# Substitutions at the Interface of an Antibody Fv with Cytochrome c

The surface that the binder covers is a patch of helices and connecting loops on cytochrome c from an unclassified Devosia, a member of a family of small heme proteins that carry electrons. The target sequence, which may be one domain of the protein, is: MTDGEQIYKYHCWNCHGEGPGKPGTTALAALHGDSLPAVLEERTDLDPEYIRYLVRNGVSIMPHFRQTHISDTQLEALVDYLTRNNLQ

The binder is an antibody Fv, a heavy-chain variable domain paired with a light-chain variable domain. The starting design is: VH: EVQLVQSGAEVKKPGSSVKVSCKASGGISNNLSVSWVRQAPGQGLEWMGGYNSFRGTVNYAQKFQGRVTITADESTSTAYMELSSLRSEDTAVYYCARHLNLSLDDDPGLTQVLLYWGQGTLVTVSS VL: DIQMTQSPSSLSASVGDRVTITCRASQSISTYLNWYQQKPGKAPKLLIYDADWLLSGVPSRFSGSGSGTDFTLTISSLQPEDFATYYCQQSYSDVATFGQGTKLEIK

Residues are numbered sequentially along each chain. Structures and effects on binding alike are computed, not measured: every reported outcome rests on a modelled interface, and no experiment stands behind it.

The covered patch mixes greasy and charged features. Target Tyr50 and Tyr53 offer aromatic surface, with target Leu46, Leu54 and Val59 nearby. Around them lie the acidic residues Asp45, Asp47 and Glu49 and the basic residues Arg43, Arg52 and Arg56. In the starting design, the third heavy-chain loop supplies most of the contacts. Heavy-chain Leu100, Leu102, Leu104 and Leu110 all pack against target Tyr50, while heavy-chain Arg98 forms a salt bridge with target Asp47. The light chain covers the side near target Glu49 and Tyr53, using Tyr49, Asp50, Trp53, Leu55 and Ser56. Each design below is compared with the best design so far, beginning with the starting design.

1. For the design carrying light-chain p.Tyr49Pro, the association with the target is predicted to be disfavored relative to the starting design, which remains the best so far. Light-chain Tyr49 sits in the framework, where it hydrogen-bonds to target Glu49 and packs on target Glu49 and Tyr53. The model does not place Pro49 reliably, so its new contacts cannot be read. A likely reason for the loss is that proline has neither the aromatic ring nor the hydroxyl group of tyrosine.

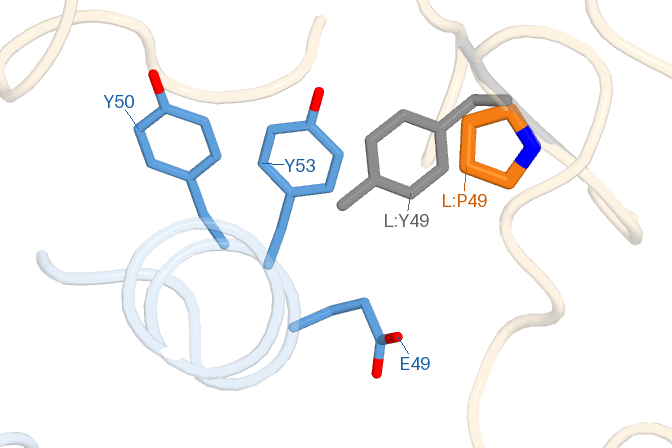
Close-up of light-chain p.Tyr49Pro, with the old side chain in gray, the new one in orange, and target Glu49, Tyr50 and Tyr53 in blue. In every panel, a dashed line is a polar contact in that particular model; some don't hold up in repeat predictions, and the text doesn't count them.

2. Once heavy-chain p.Leu102Thr is in the sequence, affinity is predicted to be higher, and the substitution is carried forward. Residue 102 lies in the third heavy-chain loop, and both leucine and threonine pack on target Tyr50. The differences appear at its neighbors: heavy-chain Leu100 now also packs on target Asp47, Asn101 hydrogen-bonds to target Asp45, and Leu104 reaches target Leu28. The smaller threonine may let the loop settle more closely, though the contacts do not prove this.

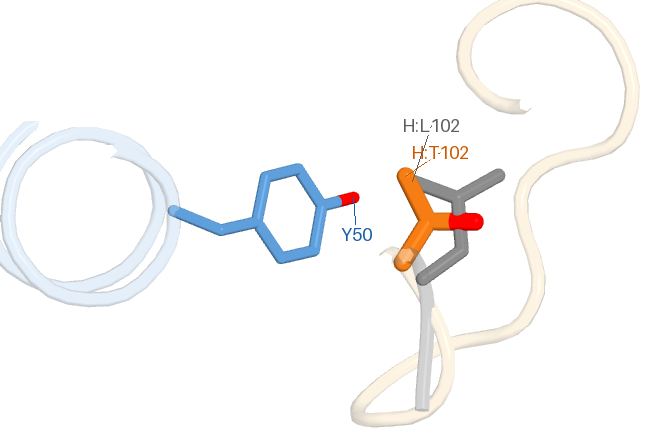
Close-up of heavy-chain p.Leu102Thr with target Tyr50.

3. Swapping in heavy-chain p.Asp105Thr is predicted to leave a stronger binder of the target than the best design so far, and the substitution is kept. Asp105, in the same loop, hydrogen-bonds to target Tyr50 and packs on target Tyr50 and Val59. Thr105 retains all of these contacts and adds packing on target Leu54, while heavy-chain Leu104 gains target Leu40. Removing a negative charge beside apolar leucine and valine side chains plausibly helps.

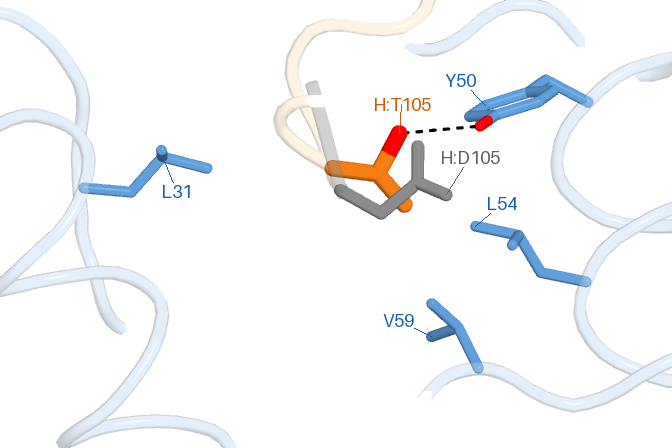
Close-up of heavy-chain p.Asp105Thr with target Leu31, Tyr50, Leu54 and Val59.

4. For the design carrying heavy-chain p.Ser103Thr/light-chain p.Leu55Val, the association with the target is predicted to be on par with the best design so far, and neither substitution is carried forward. Heavy-chain Ser103 hydrogen-bonds to target His32 through its backbone and also to target Arg43. Thr103 keeps both bonds and adds packing on target His32 and Leu36. In the second light-chain loop, Val55 packs on target Glu49 just as Leu55 does. The contacts do not explain why the extra packing brings no predicted gain, and the two effects cannot be separated here.

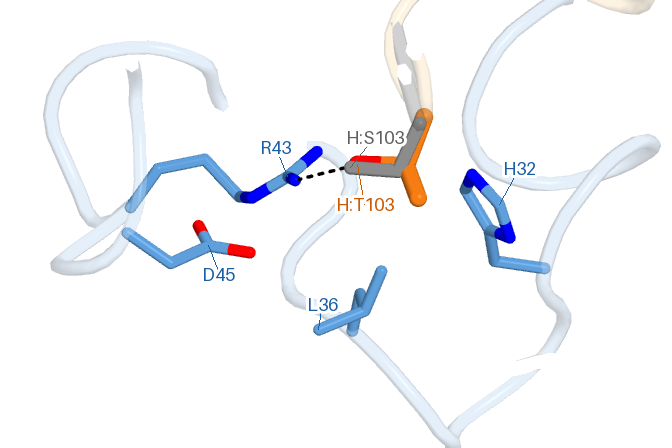
Close-up of heavy-chain p.Ser103Thr with target His32, Leu36, Arg43 and Asp45.

5. Once light-chain p.Leu55Phe is in the sequence, affinity is predicted to be much lower, so the best design so far is unchanged. Phe55 still packs on target Glu49, as Leu55 does. Elsewhere, heavy-chain Arg98 loses its salt bridge with target Asp47 and heavy-chain Leu104 loses target Leu40. Two contacts appear in exchange: heavy-chain Leu115 with target Glu49, and a hydrogen bond from light-chain Ser56 to target Arg52. The larger aromatic ring may fit only by disturbing the rest of the interface.

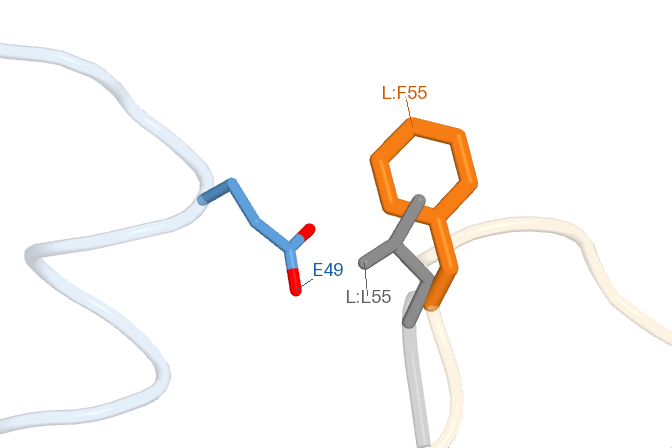
Close-up of light-chain p.Leu55Phe with target Glu49.

6. Swapping in light-chain p.Leu55Asp is predicted to leave a far weaker binder of the target, and the substitution is dropped. Leu55 rests against target Glu49. The model gives no dependable placement for Asp55, so no replacement contact can be described. The likely problem is charge, since aspartate would bring a second negative group towards the negative side chain of target Glu49.

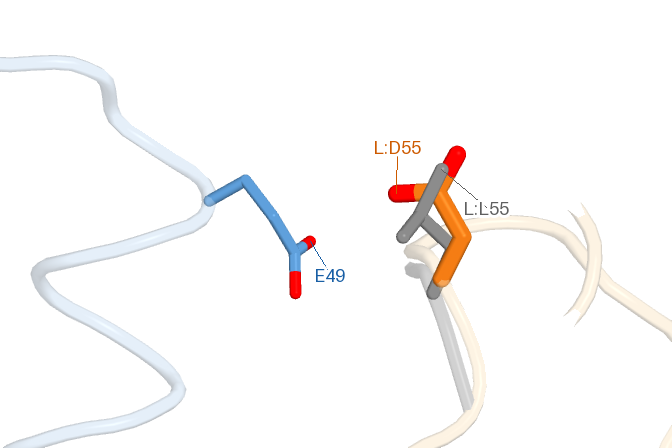
Close-up of light-chain p.Leu55Asp, laid onto the pose of the earlier design, with target Glu49.

7. For the design carrying heavy-chain p.Leu100Val/p.Leu110Met, the association with the target is predicted to be disfavored relative to the best design so far, which stays in place. Leu100 packs on target Asp47, Glu49 and Tyr50, whereas Val100 keeps only Tyr50. Leu110 packs on target Tyr50 and Tyr53, whereas Met110 keeps only Tyr53. Light-chain Trp53 also loses target Asn57. Valine's smaller size may account for part of the lost contact, but the pair does not show which substitution matters more.

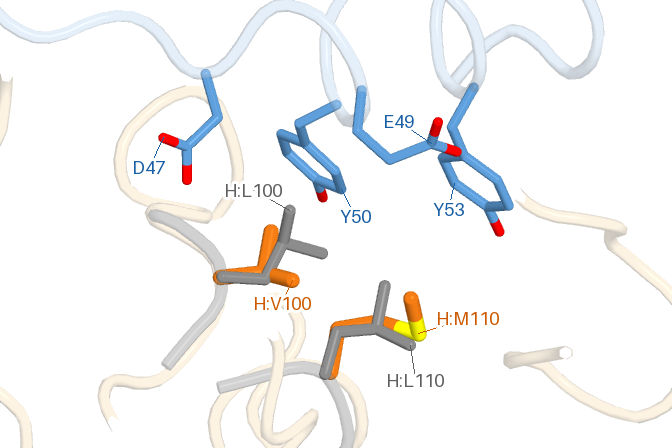
Close-up of heavy-chain p.Leu100Val/p.Leu110Met with target Asp47, Glu49, Tyr50 and Tyr53.

8. Once heavy-chain p.Ser103Thr/p.Thr111Glu is in the sequence, affinity is predicted to be higher, and both substitutions are carried forward. Thr103 again keeps the hydrogen bonds to target His32 and Arg43 and adds packing on target His32 and Leu36. Its extra methyl group offers a simple reason for that packing. Residue 111 has no steady contact with the target as either threonine or glutamate. Heavy-chain Ser29, in the first loop, gains a hydrogen bond to the backbone of target Gln88. How the benefit divides between the two substitutions remains open.

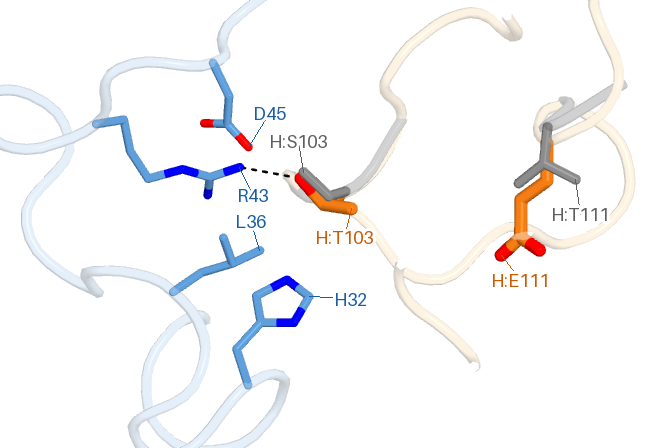
Close-up of heavy-chain p.Ser103Thr/p.Thr111Glu with target His32, Leu36, Arg43 and Asp45.

9. Swapping in light-chain p.Leu55Val, this time alone, is predicted to leave an equally good binder of the target, and the best design so far is retained. Both Leu55 and Val55 pack on target Glu49, and no other contact changes. The two side chains are both apolar and differ only modestly in size, which probably explains why they are interchangeable here.

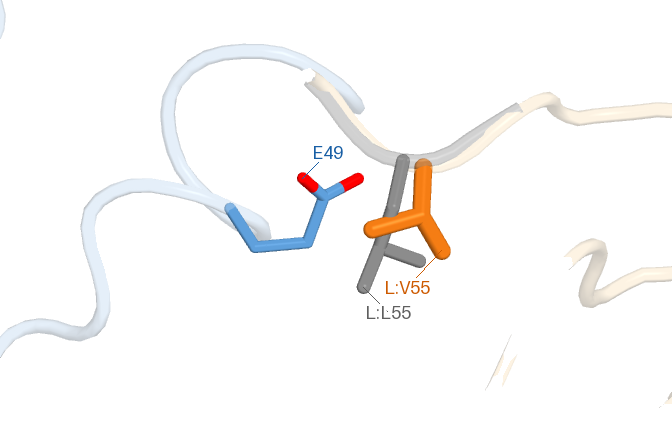
Close-up of light-chain p.Leu55Val with target Glu49.

10. For the design carrying heavy-chain p.Leu100Phe/light-chain p.Trp53Leu, the association with the target is predicted to be strongly disfavored relative to the best design so far, and neither substitution is kept. Phe100 holds target Tyr50 but exchanges target Asp47 for Glu49. Light-chain Trp53 packs on target Arg52, Tyr53, Arg56 and Asn57, while Leu53 keeps only Tyr53. Heavy-chain Phe54 also loses target Leu36, and light-chain Asp50 loses its hydrogen bond to target Tyr53. Light-chain Ser56 gains hydrogen bonds to target Glu49 and Arg52. Leucine's smaller surface plausibly contributes to the loss, but the share due to each substitution is unknown.

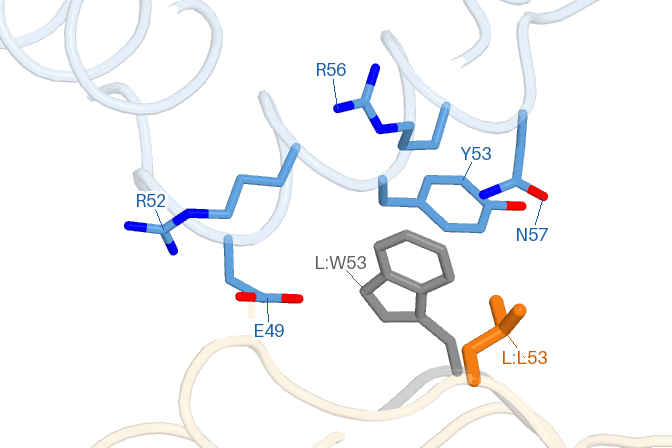
Close-up of light-chain p.Trp53Leu with target Glu49, Arg52, Tyr53, Arg56 and Asn57.

11. Once heavy-chain p.Ser29Glu/light-chain p.Ser56Arg is in the sequence, affinity is predicted to be essentially unchanged, and the pair is not carried forward. Glu29 loses the hydrogen bond that Ser29 makes to the backbone of target Gln88 and finds no steady contact. Arg56 keeps the backbone hydrogen bond to target Glu49 and the packing on target Arg52, and adds packing and a salt bridge with target Glu76. It also brings like charge close to target Arg52. These gains and costs may cancel.

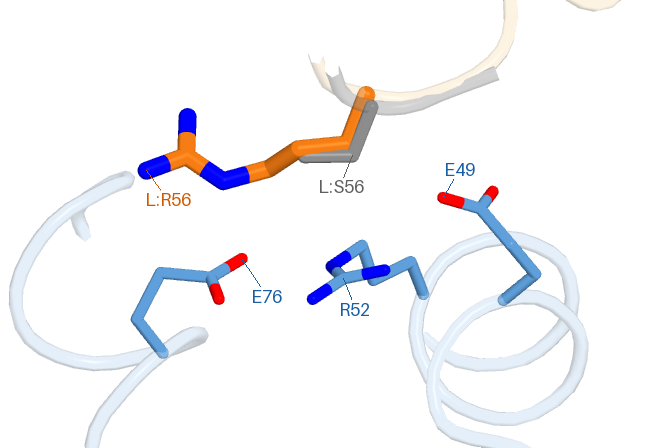
Close-up of light-chain p.Ser56Arg with target Glu49, Arg52 and Glu76.

12. Swapping in heavy-chain p.Leu110Tyr is predicted to leave a weaker binder of the target, so Leu110 stays. Leu110 packs on both target Tyr50 and Tyr53. Tyr110 still packs on Tyr50 but meets Tyr53 through a hydrogen bond instead, and heavy-chain Leu104 loses target Leu40. The site seems to suit leucine's compact, apolar side chain better than a larger one bearing a hydroxyl group.

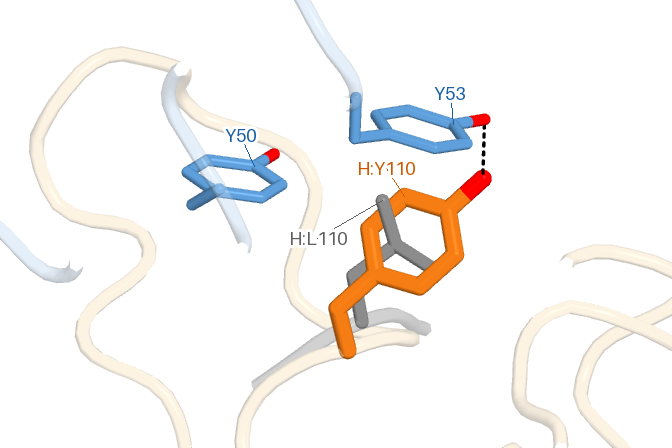
Close-up of heavy-chain p.Leu110Tyr with target Tyr50 and Tyr53.

13. For the design carrying light-chain p.Ser56Gly, the association with the target is predicted to be on par with the best design so far, which is left as it is. Ser56 hydrogen-bonds to target Glu49 through its backbone and packs on target Arg52. Gly56 retains the backbone bond and loses the packing. This suggests that the small serine side chain adds little at this position.

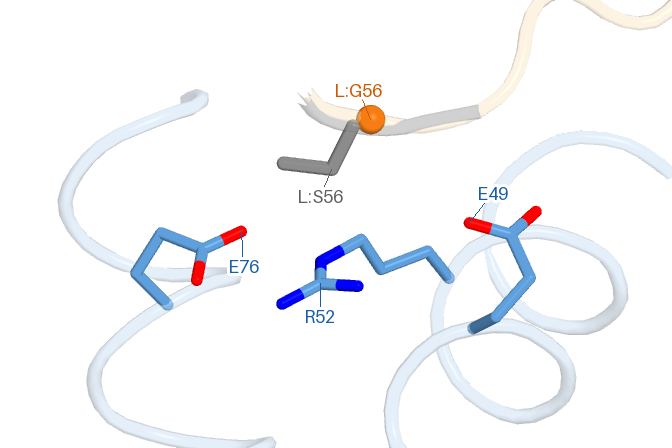
Close-up of light-chain p.Ser56Gly with target Glu49, Arg52 and Glu76.

14. Once light-chain p.Tyr49Asn is in the sequence, affinity is predicted to be lower, and tyrosine is retained. In the best design so far, Tyr49 hydrogen-bonds to the backbone of target Glu49 and packs on target Tyr53. Asn49 makes no steady contact with the target. Asparagine is polar but smaller and has no aromatic ring, which probably leaves target Tyr53 without a partner at this position.

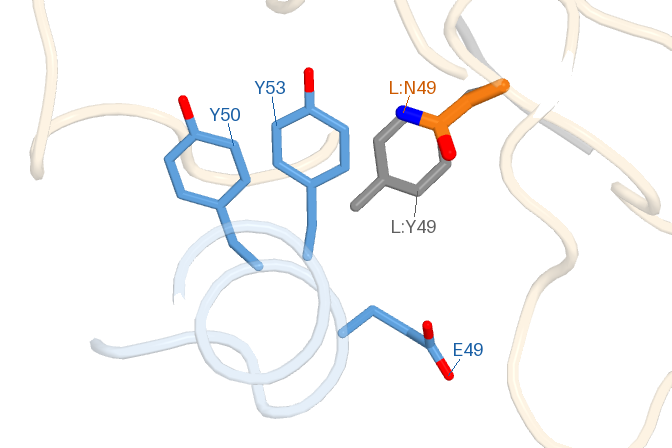
Close-up of light-chain p.Tyr49Asn with target Glu49, Tyr50 and Tyr53.

15. Swapping in heavy-chain p.Ser29Trp/p.Leu100Glu is predicted to leave a far weaker binder of the target, and neither substitution is adopted. Ser29 hydrogen-bonds to the backbone of target Gln88, and Leu100 packs on target Asp47 and Tyr50. Neither replacement is placed reliably by the model, so their contacts remain unknown. Repulsion between Glu100 and the acidic target Asp47 is a reasonable suspicion, but the contribution of Trp29 cannot be separated from it.

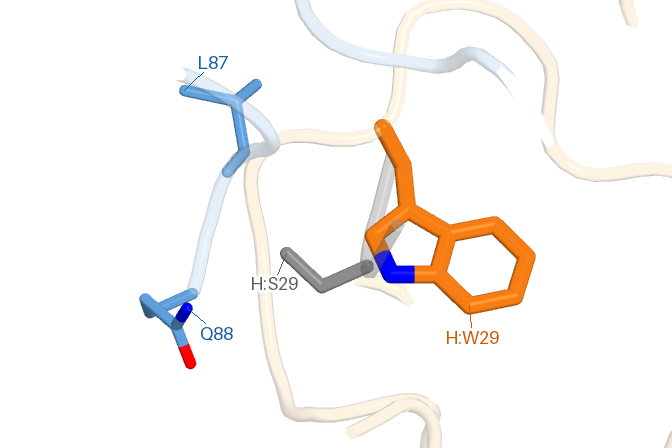
Close-up of heavy-chain p.Ser29Trp, laid onto the pose of the earlier design, with target Leu87 and Gln88.

16. For the design carrying heavy-chain p.Thr103Gly, the association with the target is predicted to be strongly disfavored relative to the best design so far, and Thr103 is kept. Thr103 packs on target His32 and Leu36 and hydrogen-bonds to target Arg43. Gly103 retains only backbone hydrogen bonds, to target His32 and Arg43. Nearby, heavy-chain Phe54 loses target Leu36, Asn101 loses its hydrogen bond to target Asp45, and Leu104 loses target Leu40. With no side chain, glycine cannot supply the missing packing.

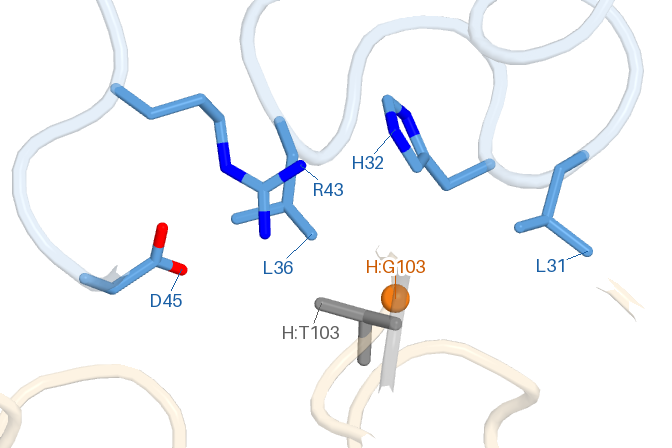
Close-up of heavy-chain p.Thr103Gly with target Leu31, His32, Leu36, Arg43 and Asp45.

The overall best design carries heavy-chain p.Leu102Thr/p.Ser103Thr/p.Asp105Thr/p.Thr111Glu, with the light chain unchanged, and is predicted to bind far better than the starting design. Its sequence is: VH: EVQLVQSGAEVKKPGSSVKVSCKASGGISNNLSVSWVRQAPGQGLEWMGGYNSFRGTVNYAQKFQGRVTITADESTSTAYMELSSLRSEDTAVYYCARHLNTTLTDDPGLEQVLLYWGQGTLVTVSS VL: DIQMTQSPSSLSASVGDRVTITCRASQSISTYLNWYQQKPGKAPKLLIYDADWLLSGVPSRFSGSGSGTDFTLTISSLQPEDFATYYCQQSYSDVATFGQGTKLEIK

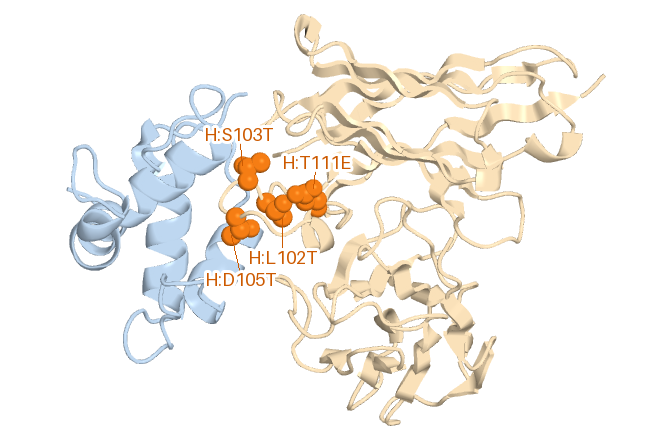
The whole final complex, with the target in pale blue, the binder in pale orange, and the side chains that differ from the start as orange spheres.

Taken together, the predictions favor a binder that centers its third heavy-chain loop on target Tyr50. Heavy-chain positions 102 and 105 favor threonine over the original leucine and aspartate. Position 103 needs a side chain: glycine is costly, while threonine packs on target His32 and Leu36, although its advantage over serine is never tested alone. Leucine is the safest choice at positions 100 and 110. At 110, tyrosine alone is unfavorable; at 100, valine, phenylalanine and glutamate all appear in weaker designs, but always beside another substitution. The role of Glu111 is unresolved.

On the light chain, position 49 favors tyrosine, which meets target Glu49 and Tyr53. Trp53 covers a broad surface and is best kept, though its replacement is tested only in a pair. Position 55 accepts leucine or valine against target Glu49, but not bulky phenylalanine or negatively charged aspartate. Position 56 is tolerant, since its backbone makes the lasting contact. The main things to avoid are added negative charge facing target Asp47 and Glu49, oversized side chains in positions that are already well packed, and the loss of side chains that cover target Tyr50, Tyr53 and Leu36.